Interviewer: What surface of the target does the binder cover?

Designer: A mostly helical patch on an XRE-family helix-turn-helix transcriptional regulator from Amycolatopsis. An alanine-rich helix near the N-terminus lies beside a later helix bearing an exposed tryptophan, with charged residues around them. All structures and binding changes here are computed, not measured.

Interviewer: The target sequence is MHEATPELGAALRAARKNAHWGVRELARRVGVHPAVISSWELGHRTPKPLDVAGILGALGVVGEQRQWILRMALTADLDRSLPGG

The starting binder, a nanobody, is QVQLQESGGGLVQAGGSLRLSCAASEHISGIFATGWFRQAPGKEREFVAAINPFYGITYYADSVKGRFTISRDNAKRTQYLQMSSLKPEDTAVYYCAARTRPGNPRRPSDISYWGQGTQVTVSS

A model of the two together, with the target as the first chain:
Amino acid sequence: MHEATPELGAALRAARKNAHWGVRELARRVGVHPAVISSWELGHRTPKPLDVAGILGALGVVGEQRQWILRMALTADLDRSLPGG
Amino acid sequence: QVQLQESGGGLVQAGGSLRLSCAASEHISGIFATGWFRQAPGKEREFVAAINPFYGITYYADSVKGRFTISRDNAKRTQYLQMSSLKPEDTAVYYCAARTRPGNPRRPSDISYWGQGTQVTVSS
């Protein structure tokens, strides 16, 4: 059973909404299908740290907010990379 | 040394309301999230609610959704749990909690700091 990453997805959705971007606009900017953005935001998929960095760059997220989200992305990537299950 | 201090617990009748408060004794460097857990006698400590420091993102246990509201006052290093429509099964010791790293908001083992706990008793 895959564990969702609700904090990261929720943070990405909040960041997008705070910047007043729609899912389709962000998807176009970062070069993925809109369903991929939705899947990341809902925690059905875990984005790679580089995907998160690209999203944050497109949205203009900087400083402490950026670091907070990136720490989640890095932690989620390590958990997915570890043997088990 | 950081201490989390809860207040606002007590005895209340079913259907009533209480507001719990949690204040940190000093600044906690690297706070990732804060929240509330509870523990009834003979049961494991269970997640109640959490709030992140940015965007006002909140999480709730299914058993409390729609009845409990977590919030924070950024200026006062204080978080609140507003409990409404209380039921006898909400009776427990409520613990304030803080995490200093990413993790699962629902997992007690990810918590870095715990408060001492405040008793909430809901009579029928």

Numbering runs sequentially along each chain, with no antibody scheme. In the first trial, is R99Y expected to enhance or reduce affinity?

Designer: It is expected to reduce it sharply. The binder's R99, in CDR3, forms a salt bridge with the target's E7. Tyrosine cannot supply that positive charge, and the variant has no reliably predicted binding pose. The charge pair probably helps anchor the loop, so R99 stays.

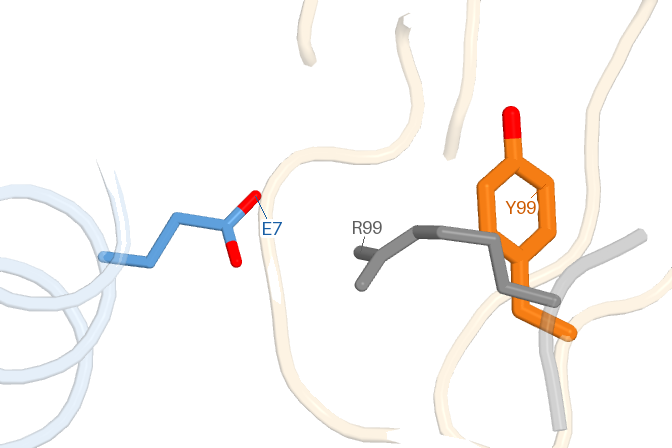
R99Y near the target's E7, with the old side chain gray, the new one orange and target residues blue. These views use one predicted model apiece and draw its polar contacts as dashes; some don't hold up in repeat predictions, and the text doesn't count them.

Interviewer: Rank F32L against the starting design. Which binds more strongly?

Designer: The starting design, by prediction. F32 in CDR1 lies against the target's W68, R71 and M72. Leucine keeps the backbone hydrogen bond to W68 but packs only against R71. The binder's T100 also loses its backbone hydrogen bond to R71, and P102 loses R71 and M72. The broad ring seems to support CDR3 as well as covering the target.

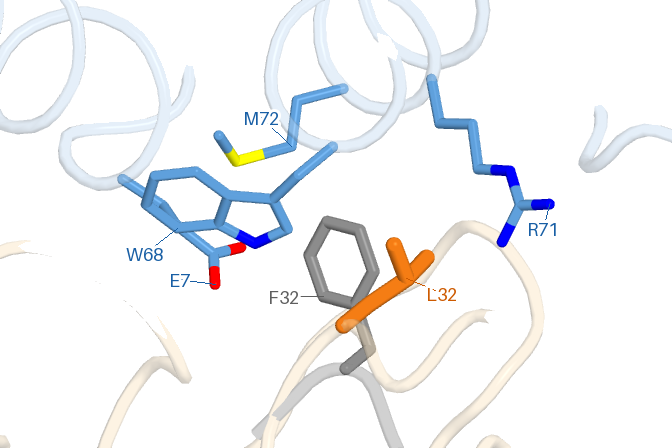
F32L with the target's E7, W68, R71 and M72.

Interviewer: How does D110A affect the binder?

Designer: It probably outperforms the start, and becomes the best design so far. Neither residue at this CDR3 position makes a lasting target contact, so the effect looks indirect. Around the target's E7, the binder's F32 gains packing and G103 a backbone hydrogen bond, while Y59 and P105 lose their packing. Removing the charge may let the loop settle differently.

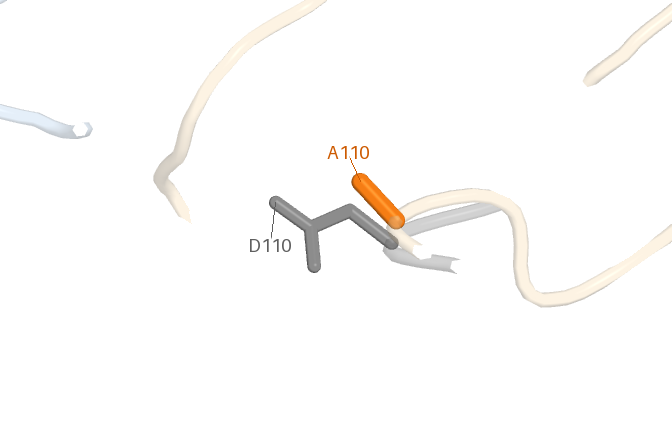
D110A, with no target residue close enough to show.

Interviewer: Is adding T34N and R106G bad news for binding?

Designer: Yes, predicted binding suffers, and both are dropped. Neither position 34 in CDR1 nor 106 in CDR3 holds the target, before or after. Yet the binder's F32 gains R71 while losing E7 and its hydrogen bond to W68, and N52 loses a hydrogen bond it has to E7 in the best design so far. The loops may shift, but this trial cannot say which substitution is responsible.

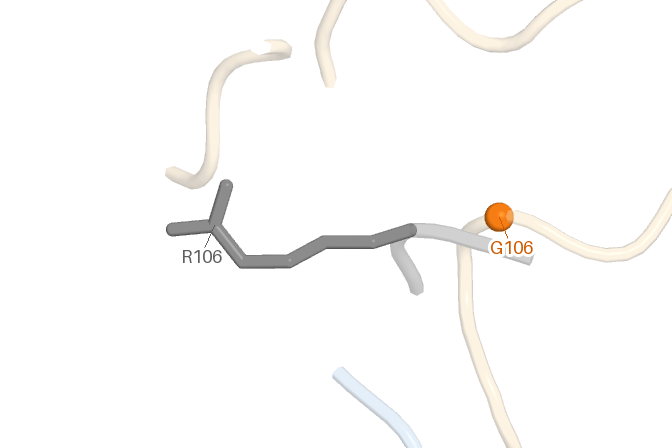
R106G, with no target residue near enough to draw.

Interviewer: Should P53R with R101G raise or lower affinity?

Designer: The pair is expected to lower it. In CDR2, R53 keeps proline's contact with the target's W68 and adds a salt bridge to E64. Position 101 in CDR3 only grazes R71 either way. The binder's F54 gains A11 and I69, but N52 loses W68, and F32 again gives up E7 and its W68 hydrogen bond while gaining R71. Glycine might loosen CDR3, though the two effects cannot be separated. Neither is kept.

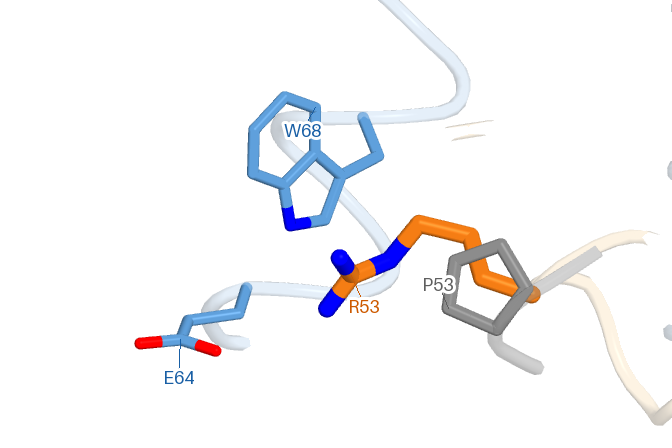
P53R beside the target's E64 and W68.

Interviewer: Which ranks higher, G30D with T100E or the best design so far?

Designer: The best design so far is predicted to bind far more strongly. G30 in CDR1 brushes the target's R71, and T100 in CDR3 hydrogen-bonds to it through the backbone. Acidic residues might seem natural partners for arginine, but neither replacement engages the target, and the binder's N52 loses its bond to E7. Local geometry may matter more here than opposite charge.

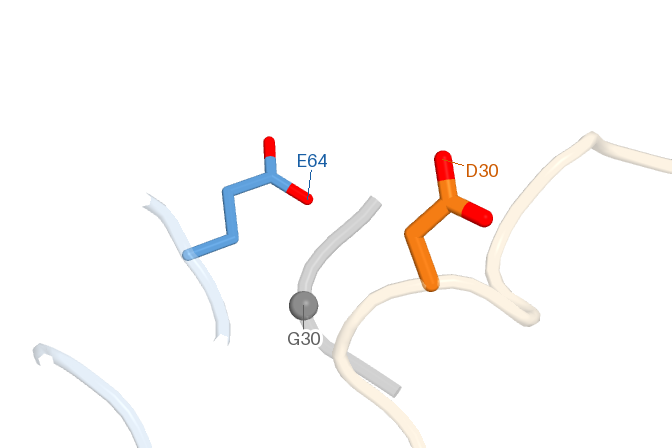
G30D and the target's E64, with the old binder laid onto the new pose.

Interviewer: Evaluate N52T together with N104R.

Designer: The variant probably outperforms the best design so far, and both substitutions carry forward. In CDR2, T52 keeps asparagine's packing against the target's W68 but gives up the hydrogen bond to E7. In CDR3, R104 keeps the packing against E3 and adds a backbone hydrogen bond to it, while the binder's F32 gains R71. Arginine plausibly suits this acidic stretch, though no salt bridge appears and the credit belongs to the pair.

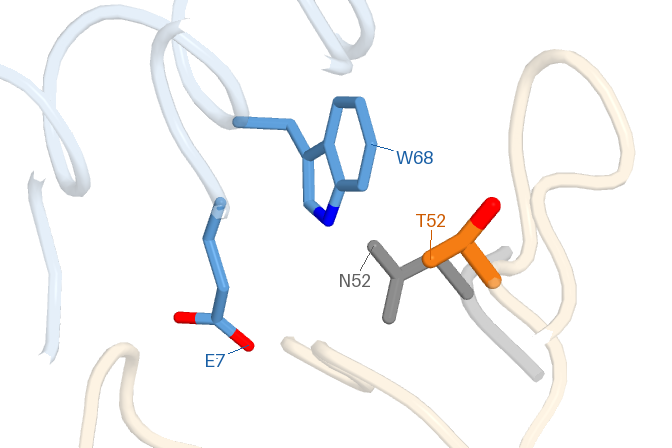
N52T with the target's E7 and W68.

Interviewer: Does S29D spell trouble?

Designer: No, the prediction is neutral. This CDR1 position has no stable target contact as serine or aspartate, so the new charge presumably faces solvent. S29 stays.

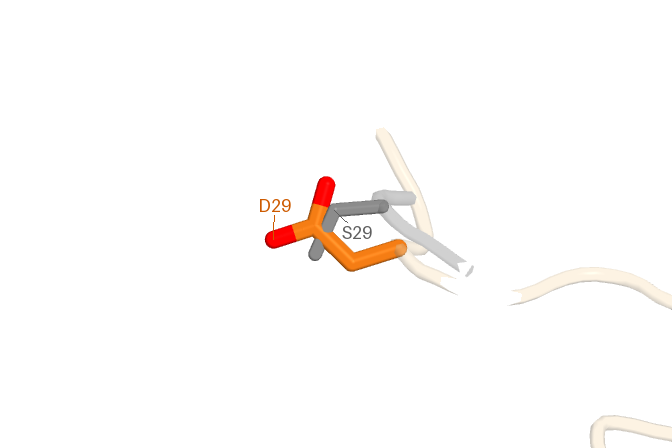
S29D, with no target residue within drawing range.

Interviewer: Are Y59D and T100W together expected to enhance or reduce affinity?

Designer: They are expected to reduce it, and are left behind. Y59 in CDR2 lightly touches the target's E7 and A10, whereas aspartate makes no contact and might be repelled by E7. W100 loses the backbone hydrogen bond to R71 without finding anything to rest against. The binder's Y55 gains I69, but I57 loses A14.

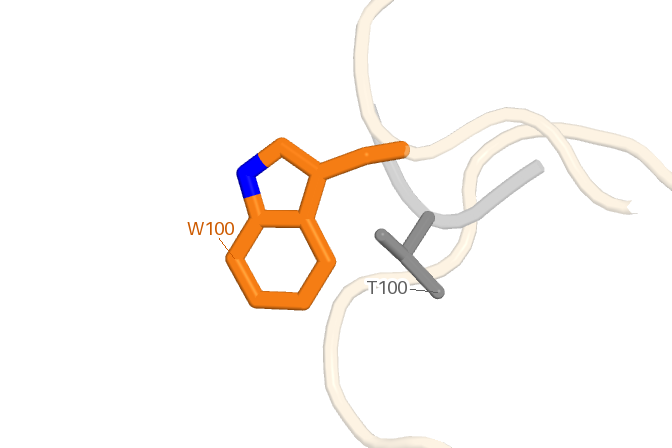
T100W, with no target residue close enough to show.

Interviewer: Rank T52I with Y55W against the best design so far.

Designer: The best design so far appears far stronger, and the variant cannot be placed reliably on the target. The binder's T52 rests against W68. Y55, also in CDR2, spans both helices, contacting A14, A15, N18 and W68 and hydrogen-bonding to Q65. Tryptophan is larger and lacks the hydroxyl, while isoleucine adds bulk nearby. Either could spoil a close fit.

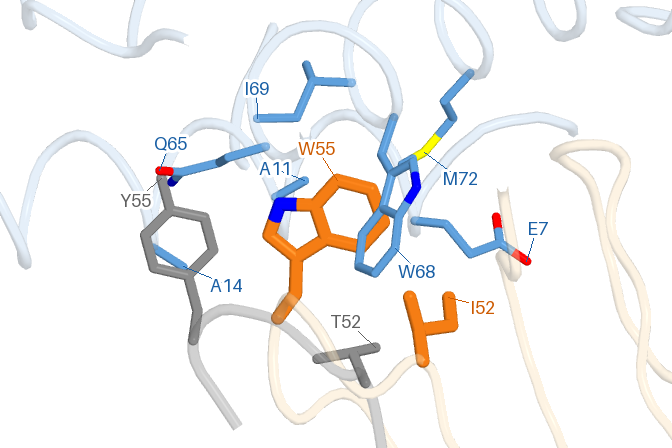
Y55W and T52I among the target's E7, A11, A14, Q65, W68, I69 and M72.

Interviewer: How does the binder fare with T52W and F54H?

Designer: It probably underperforms the best design so far, so neither is kept. W52 reaches beyond the target's W68 to E7, A10 and A11, but the binder's I57 loses A10 and A14, as though displaced. H54, smaller and more polar than phenylalanine, keeps Q65 and W68 but loses E64. Y55 gains packing against Q65. Extra contacts at one position can come at a neighbour's expense.

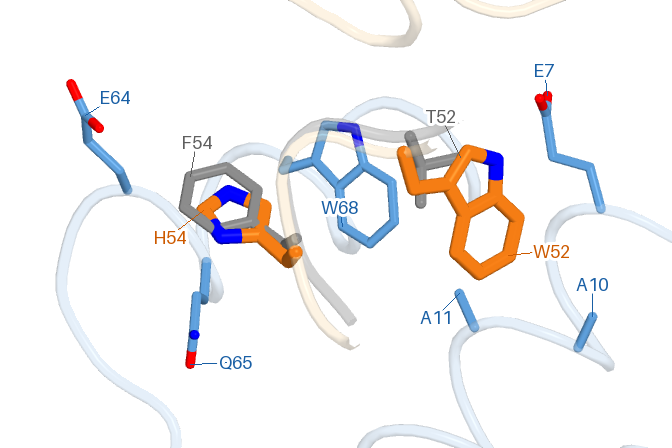
F54H and T52W with the target's E7, A10, A11, E64, Q65 and W68.

Interviewer: Is P53R with G56D bad news?

Designer: No, good news: predicted binding rises, making this the best design so far. R53 trades proline's packing against the target's W68 for a salt bridge with E64. Position 56, also in CDR2, stays clear of the target, and the binder's F32 loses R71. The salt bridge is a tempting explanation, but it also formed in the weaker variant with R101G. The accompanying substitution or the changed background evidently matters, so P53R cannot take sole credit.

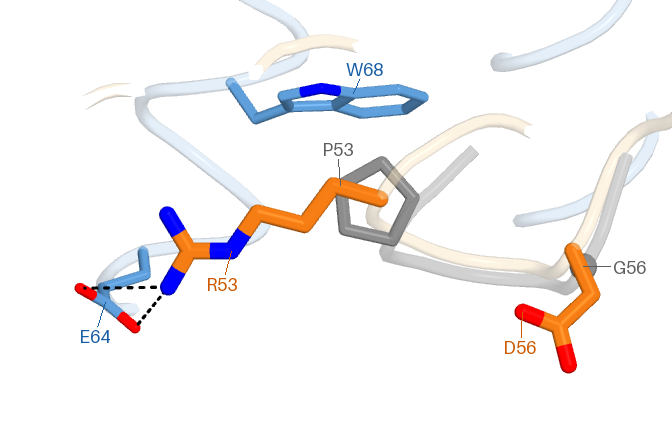
P53R and G56D with the target's E64 and W68.

Interviewer: Would S29D with S112D enhance or reduce affinity?

Designer: Neither, by prediction. Positions 29 in CDR1 and 112 in CDR3 remain out of steady reach of the target, so the added charges seem to have no partner. Both serines stay.

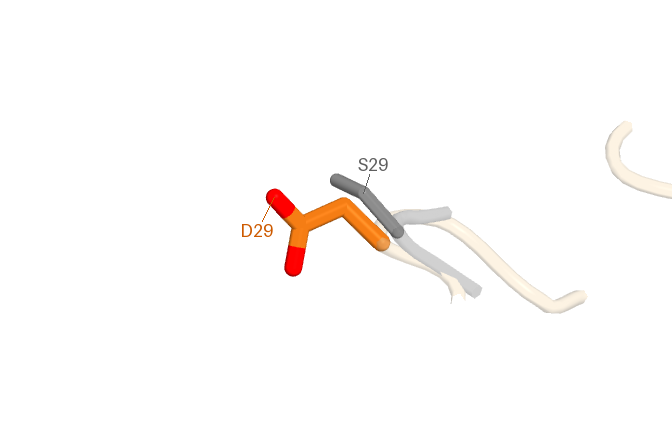
S29D, with no target residue near enough to draw.

Interviewer: Which binds more strongly, T52S with P105Y or the best design so far?

Designer: They look equivalent in the model, so the pair is not adopted. Serine still contacts the target's W68, suggesting that a small side chain suffices at 52. In CDR3, Y105 loses proline's packing against E3. Meanwhile the binder's F32 regains R71 and R53 gains W68, which may compensate.

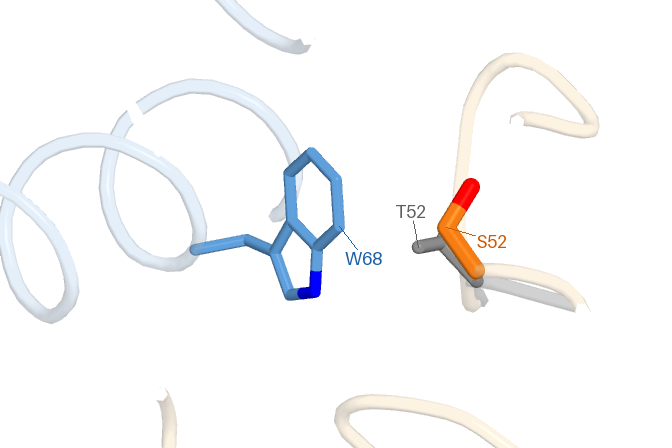
T52S next to the target's W68.

Interviewer: Evaluate R106G by itself.

Designer: It probably matches the best design so far, and R106 stays. Arginine only skims the target's E3, and glycine loses that touch, while the binder's F32 gains R71 and R53 gains W68. This points toward T34N as the cost in the earlier pairing, although the background has since changed.

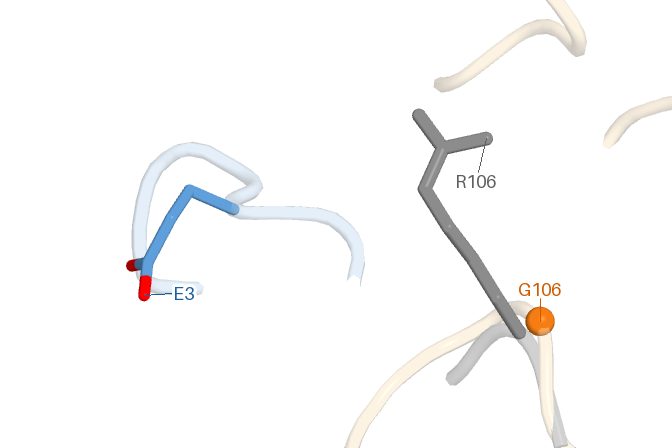
R106G near the target's E3.

Interviewer: Are T100Y and R101D bad news for binding?

Designer: Yes, predicted binding suffers heavily, and both are dropped. Y100 loses the backbone hydrogen bond to the target's R71, and D101 loses arginine's faint contact with it. The binder's R99 loses its E7 salt bridge, and F32 loses M72 and its W68 hydrogen bond. New packing by Y59 and P105 against E7, and P102 against W68, does not make up for this. CDR3 appears to be repositioned.

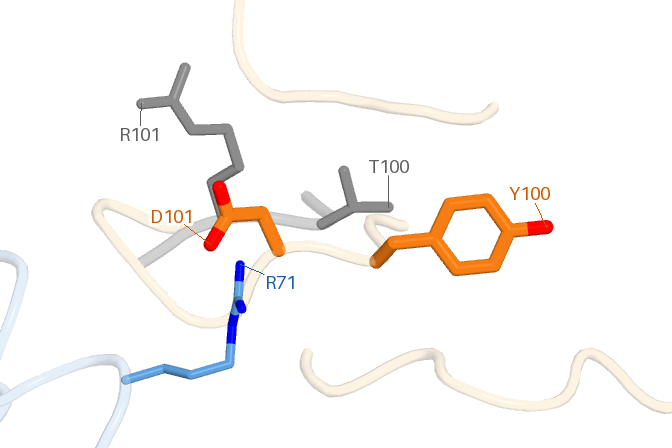
T100Y and R101D beside the target's R71.

Interviewer: Is T100A with P102L expected to enhance or reduce affinity?

Designer: It is expected to reduce it greatly. Even small alanine loses the bond to the target's R71, so bulk alone cannot explain that recurring loss; threonine may help shape the backbone. L102 keeps proline's contacts with R71 and M72 but loses T75, and lacks its rigidity. The binder's F32 loses M72 and its W68 hydrogen bond, and G103 its bond to E7. Neither substitution is kept.

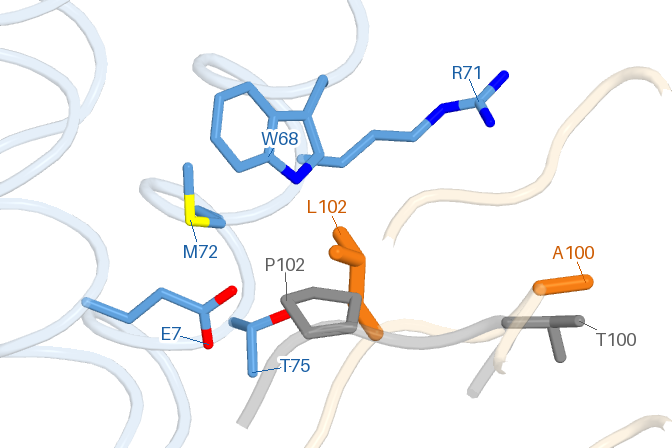
P102L and T100A with the target's E7, W68, R71, M72 and T75.

Interviewer: Which design is best overall?

Designer: The one carrying N52T, P53R, G56D, N104R and D110A. It is predicted to bind far better than the start, with a confidently modelled interface. Its sequence is QVQLQESGGGLVQAGGSLRLSCAASEHISGIFATGWFRQAPGKEREFVAAITRFYDITYYADSVKGRFTISRDNAKRTQYLQMSSLKPEDTAVYYCAARTRPGRPRRPSAISYWGQGTQVTVSS

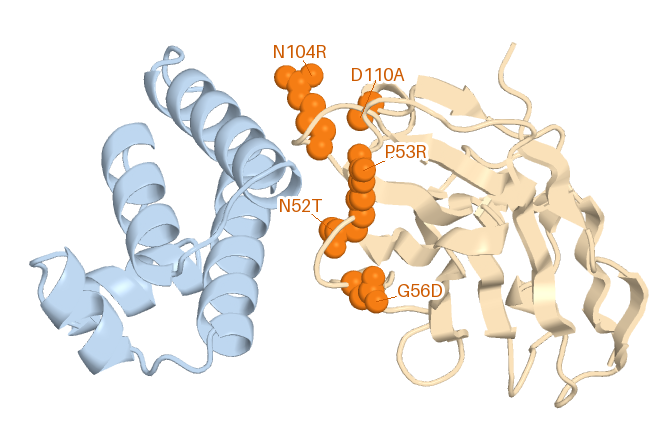
The final complex, with the target pale blue, the binder pale orange and side chains that differ from the start as orange spheres.

Interviewer: What does this target want from a binder?

Designer: The predictions favor aromatic side chains around the target's W68: the binder's F32, F54 and Y55, with Y55 also hydrogen-bonding to Q65. Beside them, I57 covers the target's alanines, and a small threonine or serine suits position 52. Arginines face the acidic edges, with R99 pairing with E7 and R53, alongside D56, reaching E64. R104 ends up against the target's H2.

They also favor preserving CDR3's shape, with backbone hydrogen bonds from T100 to R71 and G103 to E7, P102 against R71, M72 and T75, and alanine rather than aspartate at 110. Avoid shrinking F32 or removing R99's charge. Be wary of crowding positions 52 and 55 or replacing T100, since every such variant has weaker predicted binding, though each carries a second substitution. Extra negative charge at 29 and 112 brings no predicted benefit.